User: The target is a DUF402 domain-containing protein from Corynebacterium.

Target sequence: MSDATAAKPPKRELFDVAAGVNIDPKGYRRPVDRYRETPAGLYLARGSDHRDFHYLESWLLPGPGLRVSRFHRRPGSSYDFDLYLDVAEITPPPEPGGPWRSRDLYLDVVVAGDRVRMEDAGELTAAVSAGILGPAEAAAAIDRGWRAVAGIAAHGGDALAWLAGAGLRLDFADPDRIRPVPESAWADAGRVPGWAAAGRPR

Starting binder: MNERAKKLVEEFKEGLLEEFKEELKDFFIEQEDKLENLTESDYEKLVNLFKNFYAFQKLYEMGVVTKEEAVEKFKEVFKAIVKK

Expert: All the structures and changes in binding discussed here come from prediction, not from measurement.

User: What does the binder do in the first round, with N48→H/L59→G/K73→L?

Expert: Predicted binding is sharply reduced. In the starting binder, N48 on helix 3 hydrogen-bonds to the backbone of target M118 and rests against R117. L59, further along, touches target T125, V128 and I142, while K73 on helix 4 lies against target W146 and forms a salt bridge with D143.

The variant has no reliable placement on the target, so its contacts are unknown. Glycine removes a hydrophobic side chain and leucine cannot form a salt bridge, but no single swap can be blamed. The start remains the running best.

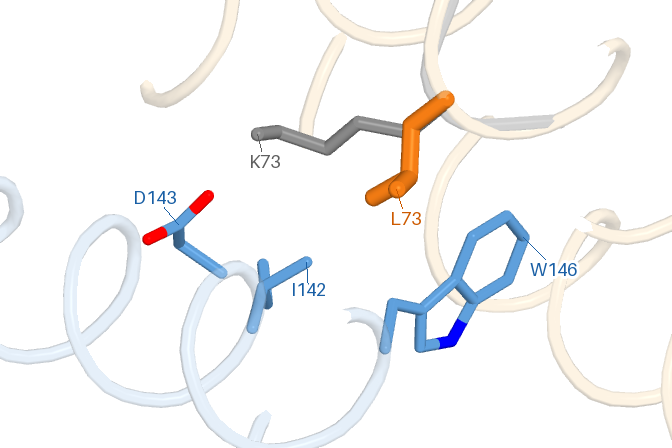
K73→L near target I142, D143 and W146, with the variant laid onto the earlier pose, the old side chain in gray, the new in orange and target residues in blue. The close-ups each come from a single predicted structure, whose polar contacts are dashed; the description keeps to bonds found in a majority of the models.

User: What about A55→L/F74→Y/V77→L?

Expert: This also greatly reduces predicted binding, and all three are dropped. Binder A55 on helix 3 normally meets target A121, and F74 and V77 on helix 4 both lean on target W146. Every swap adds bulk, so crowding is plausible, but there is no trustworthy pose to confirm it.

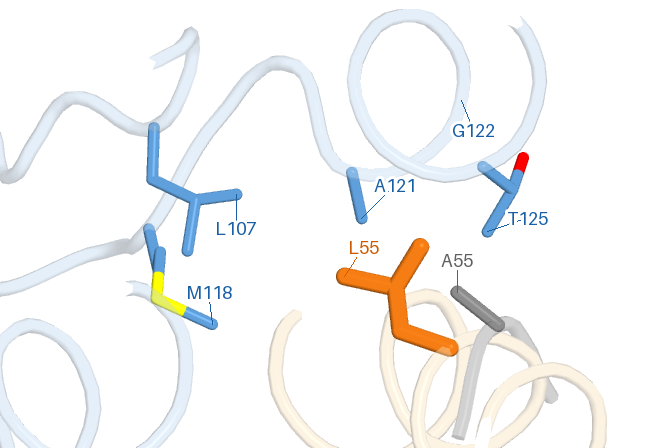
A55→L, with the variant laid onto the earlier pose, near target L107, M118, A121, G122 and T125.

User: And A80→N alone?

Expert: Predicted binding is much reduced, so alanine stays. Binder A80, near the end of helix 4, sits against target A150. Asparagine hydrogen-bonds to that residue's backbone and reaches target A153 and A154, while binder E76 and V77 also come against A150. The added contacts don't explain the loss, though a larger, polar side chain may fit poorly on this alanine-rich surface.

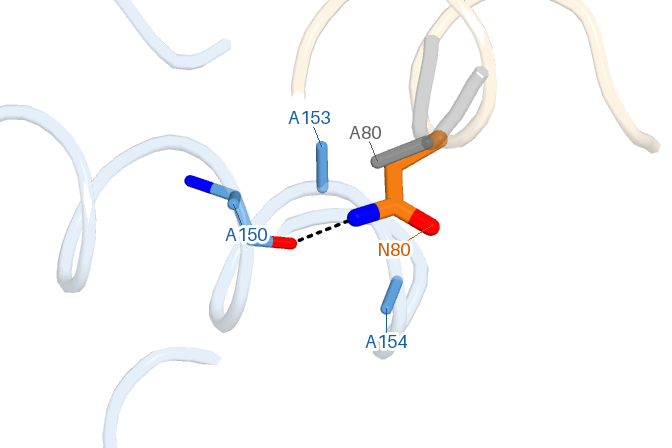
A80→N beside target A150, A153 and A154.

User: How does N52→V fare?

Expert: It brings a large reduction in predicted binding and is discarded. Binder N52, in the middle of helix 3, touches target M118 and W146 and hydrogen-bonds to the M118 backbone. Valine still touches both but has no polar group to make that bond. The likely lesson is that this target strand needs a hydrogen-bonding partner, and hydrophobic contact is no substitute.

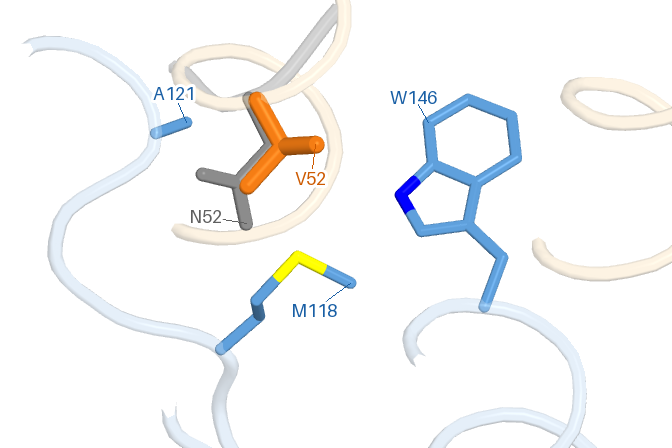
N52→V with target M118, A121 and W146.

User: What happens with F56→W?

Expert: Predicted binding is reduced, and phenylalanine is kept. On binder helix 3, either ring lies against target I142 and W146. With tryptophan, binder L59 gains target L124, but K73 loses its close packing with target D143. The bigger ring finds no new partner and may push its neighbours out of place.

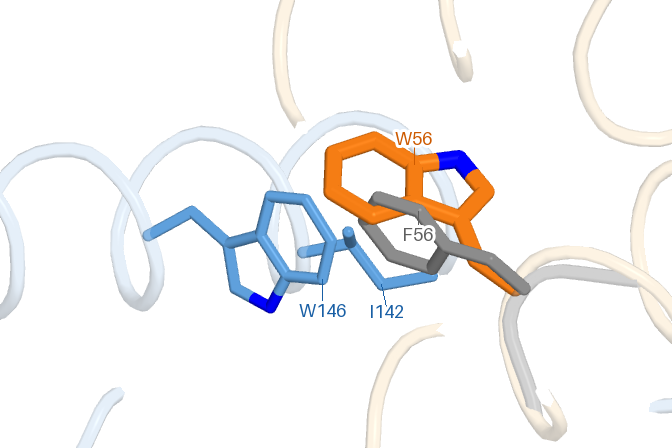
F56→W against target I142 and W146.

User: Suppose A55→L is made by itself?

Expert: Even alone, it leaves predicted binding heavily reduced, so it is not kept. Leucine touches target A121 just as alanine does, but binder E44 loses its salt bridge to target R115, some way off. That suggests a tight spot where extra bulk shifts helix 3. This swap could account for the second round's loss, although it says nothing about the other two made there.

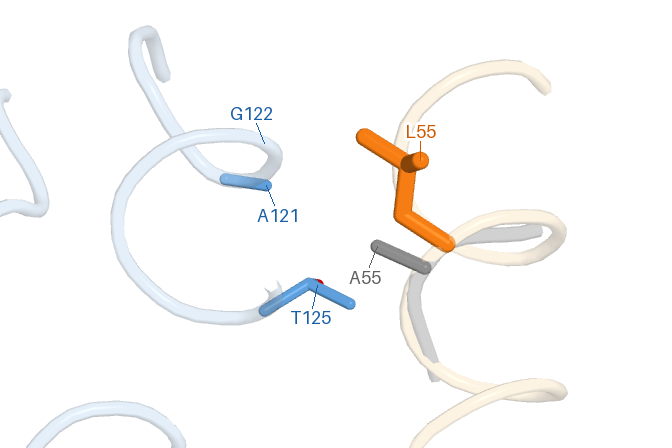
A55→L near target A121, G122 and T125.

User: What does A80→F do?

Expert: Predicted binding is again strongly reduced. Phenylalanine keeps the contact with target A150 and adds A154. Since a polar and a hydrophobic replacement both lose despite touching more, size is the probable problem at binder position 80. The start is still the running best.

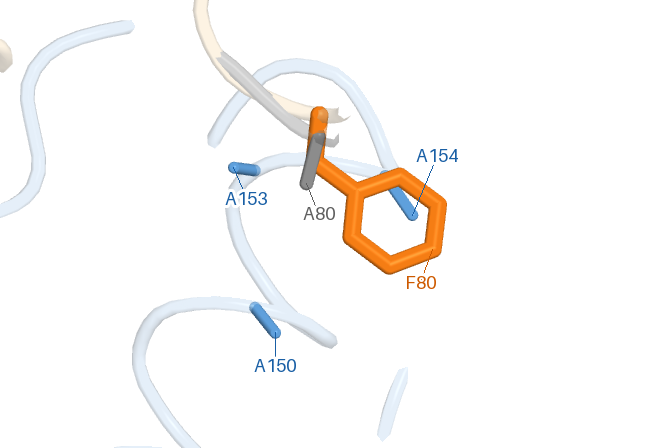
A80→F beside target A150, A153 and A154.

User: How about E76→K?

Expert: Predicted binding is improved, and this variant becomes the running best. Binder E76, on helix 4, only grazes target A150. The lysine ends up near target R147, a like charge that would ordinarily repel it, so the contacts don't explain the gain.

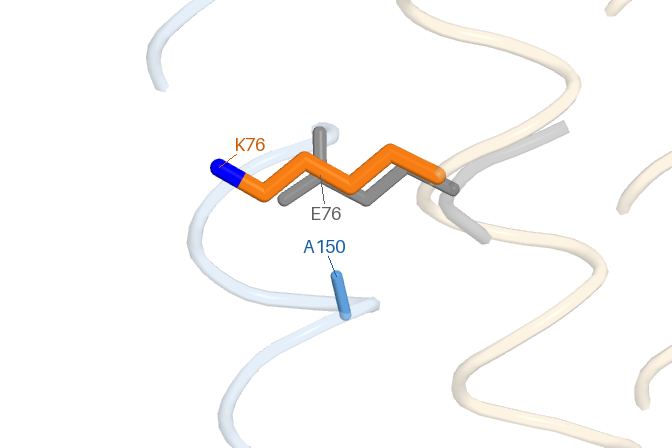
E76→K near target A150.

User: What comes of adding N2→D/E44→D/K45→N?

Expert: Together they improve predicted binding, and all three join K76 in the running best. Binder position 2, on helix 1, has no lasting target contact either way. On helix 3, the shorter D44 keeps the salt bridge to target R115. K45 hydrogen-bonds to the backbone of target D114 and touches V116, whereas N45 bonds to the backbones of both and rests against R115.

Elsewhere, binder S41, M62 and K76 pick up target R115, T125 and A150 respectively, while L59 loses V128. An amide can both donate and accept hydrogen bonds, which makes N45 an appealing explanation, but the credit belongs to the set.

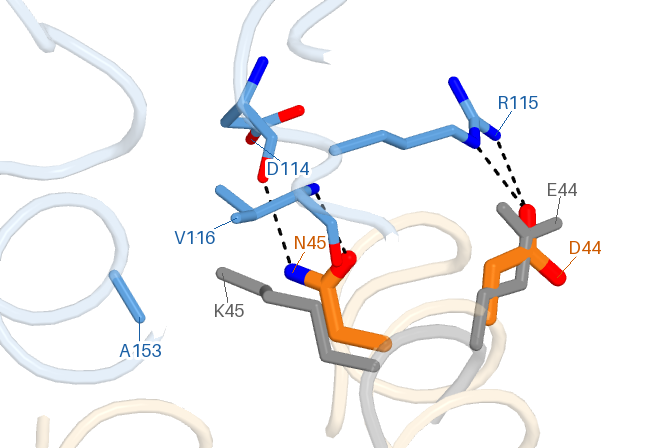
K45→N and E44→D with target D114, R115, V116 and A153.

User: And V9→I?

Expert: Predicted binding is essentially unchanged, so the running best keeps valine. Neither side chain at this site on binder helix 1 makes steady contact with the target. Binder M62 slips off target T125, with no evident cost.

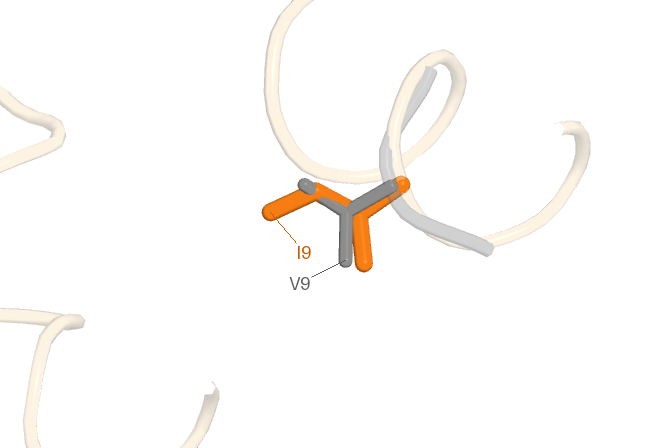
V9→I, with no target residue close enough to be drawn.

User: What is the effect of D26→E?

Expert: It leaves predicted binding about level and is not carried forward. This position on binder helix 2 does not engage the target before or after, and the swap preserves its charge.

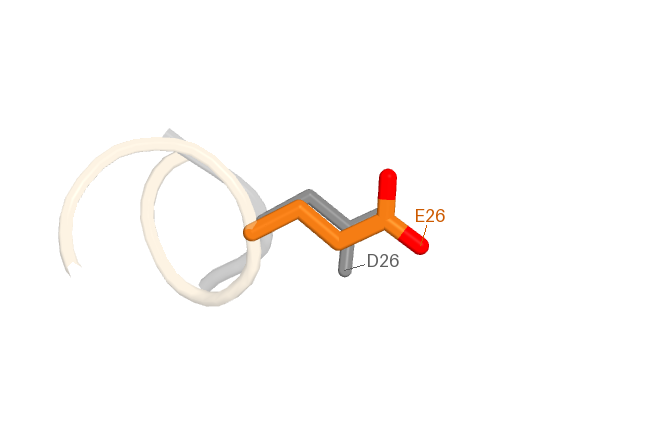
D26→E, with no target residue near enough to be shown.

User: How does D44→N/F56→Y/M62→D turn out?

Expert: Predicted binding is steeply reduced, and the running best stands. Without its charge, binder residue 44 loses the salt bridge and all steady contact with target R115, and neighbouring N45 loses its bond to the target D114 backbone. Binder Y56 touches target I142 and W146 as phenylalanine does. At the end of helix 3, M62 lies against target T125 and V128, but aspartate only brushes V128 and S129.

The lost salt bridge and a charge beside a hydrophobic patch are both plausible causes, and this round cannot separate them from the tyrosine.

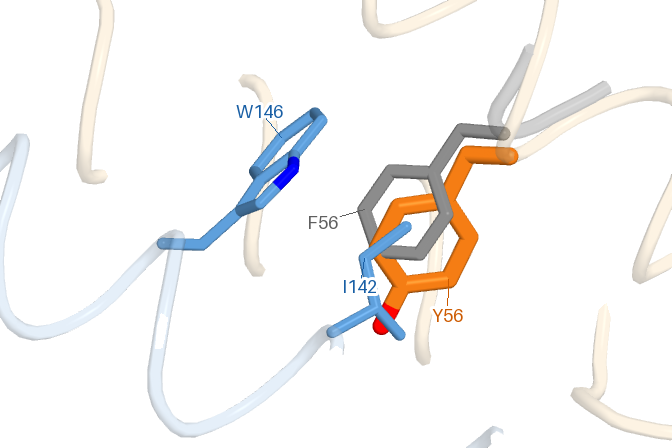
F56→Y against target I142 and W146.

User: What about A70→L?

Expert: This swap improves predicted binding and enters the running best. Binder A70, on helix 4, has no steady target contact, but leucine reaches target W146. Nearby, binder F56 gains target M118 and A121, and L59 regains V128 while giving up I142. Binder S41 and M62 lose their packing with target R115 and T125.

Leucine probably fills spare room beside the tryptophan's broad hydrophobic ring. Unlike positions 55 and 80, this alanine is not already up against the target.

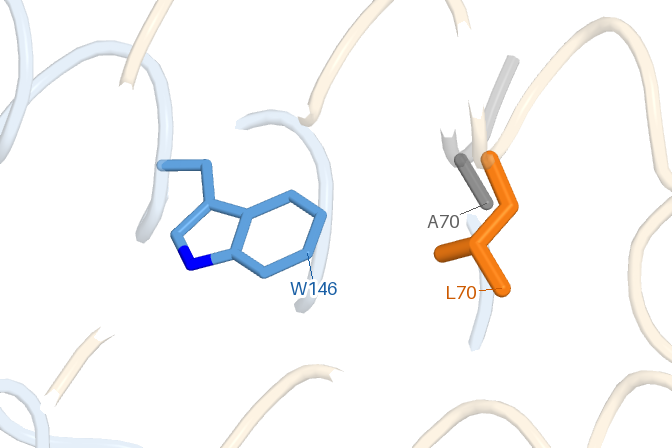
A70→L beside target W146.

User: What happens with F56→Y/K73→E/V77→A?

Expert: Predicted binding is reduced, so none is kept. Binder Y56 retains phenylalanine's partners, target M118, A121, I142 and W146. Binder E73 still touches W146, but the salt bridge to target D143 gives way to a meeting of negative charges. Shrinking binder V77 trades target W146 and V149 for A150.

Charge repulsion and thinner cover over W146 could each contribute. Tyrosine appears only alongside other swaps, so its own effect is unknown.

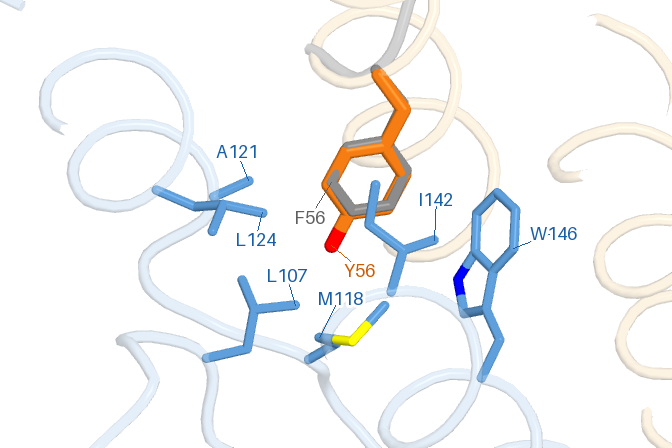
F56→Y among target L107, M118, A121, L124, I142 and W146.

User: And D26→E/I29→E/D44→E?

Expert: Predicted binding is about unchanged, and the running best stays as it is. Binder positions 26 and 29, on helix 2, have no steady target contact before or after. Binder E44 keeps the salt bridge to target R115, although N45 loses its bond to the target D114 backbone. Either acidic residue seems to serve at position 44.

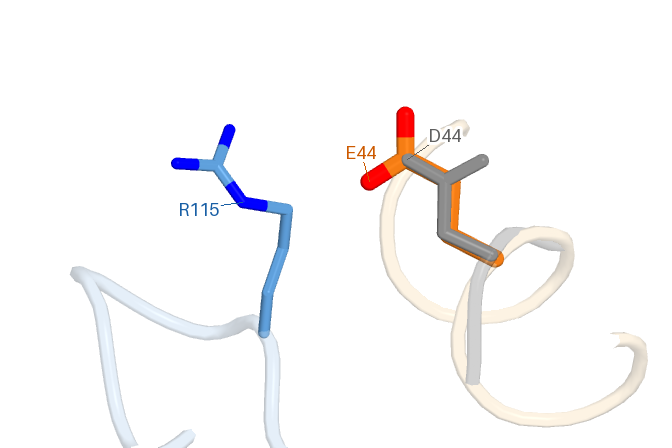
D44→E beside target R115.

User: Which design is best overall, and what does this target want from a binder?

Expert: The best carries N2→D/E44→D/K45→N/A70→L/E76→K. Its predicted binding is greatly improved over the start, and its interface is modelled with confidence.

Final binder: MDERAKKLVEEFKEGLLEEFKEELKDFFIEQEDKLENLTESDYDNLVNLFKNFYAFQKLYEMGVVTKEELVEKFKKVFKAIVKK

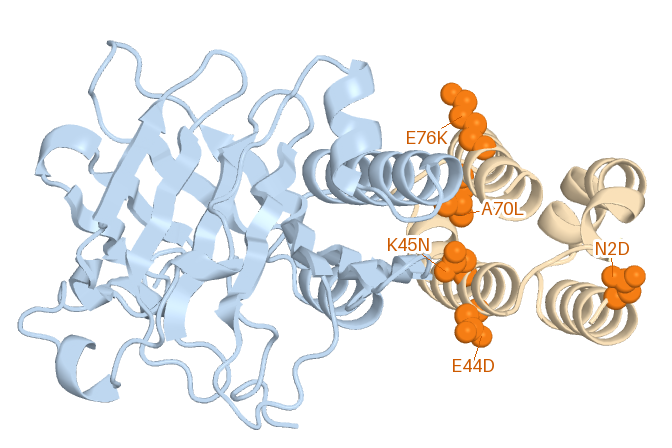
The whole final complex, with the target in pale blue, the binder in pale orange and side chains that differ from the start as orange spheres.

Binder helices 3 and 4 carry the interface. Along target residues D114 to M118, the predictions favor polar partners: S41 bonding to D114, an acid at position 44 for R115, and asparagines at 45, 48 and 52 bonding to the backbone. N52 has the most direct support.

Around target W146, they favor a hydrophobic cluster of binder L49, F53, F56, L70, F74 and V77, with K73 alongside supplying a positive charge for target D143. Binder L59 and M62 extend the nonpolar contact to target V128, and lysine is preferred to glutamate at binder position 76 for reasons that are unclear.

The predictions argue against enlarging binder A55 or A80, putting tryptophan at 56, or giving up the hydrogen bond at 52. Removing the salt bridges or placing a charge at 62 also looks unfavorable, though that evidence comes only from combined swaps. Extra hydrophobic bulk is favored where it fills a gap, as L70 appears to do beside target W146.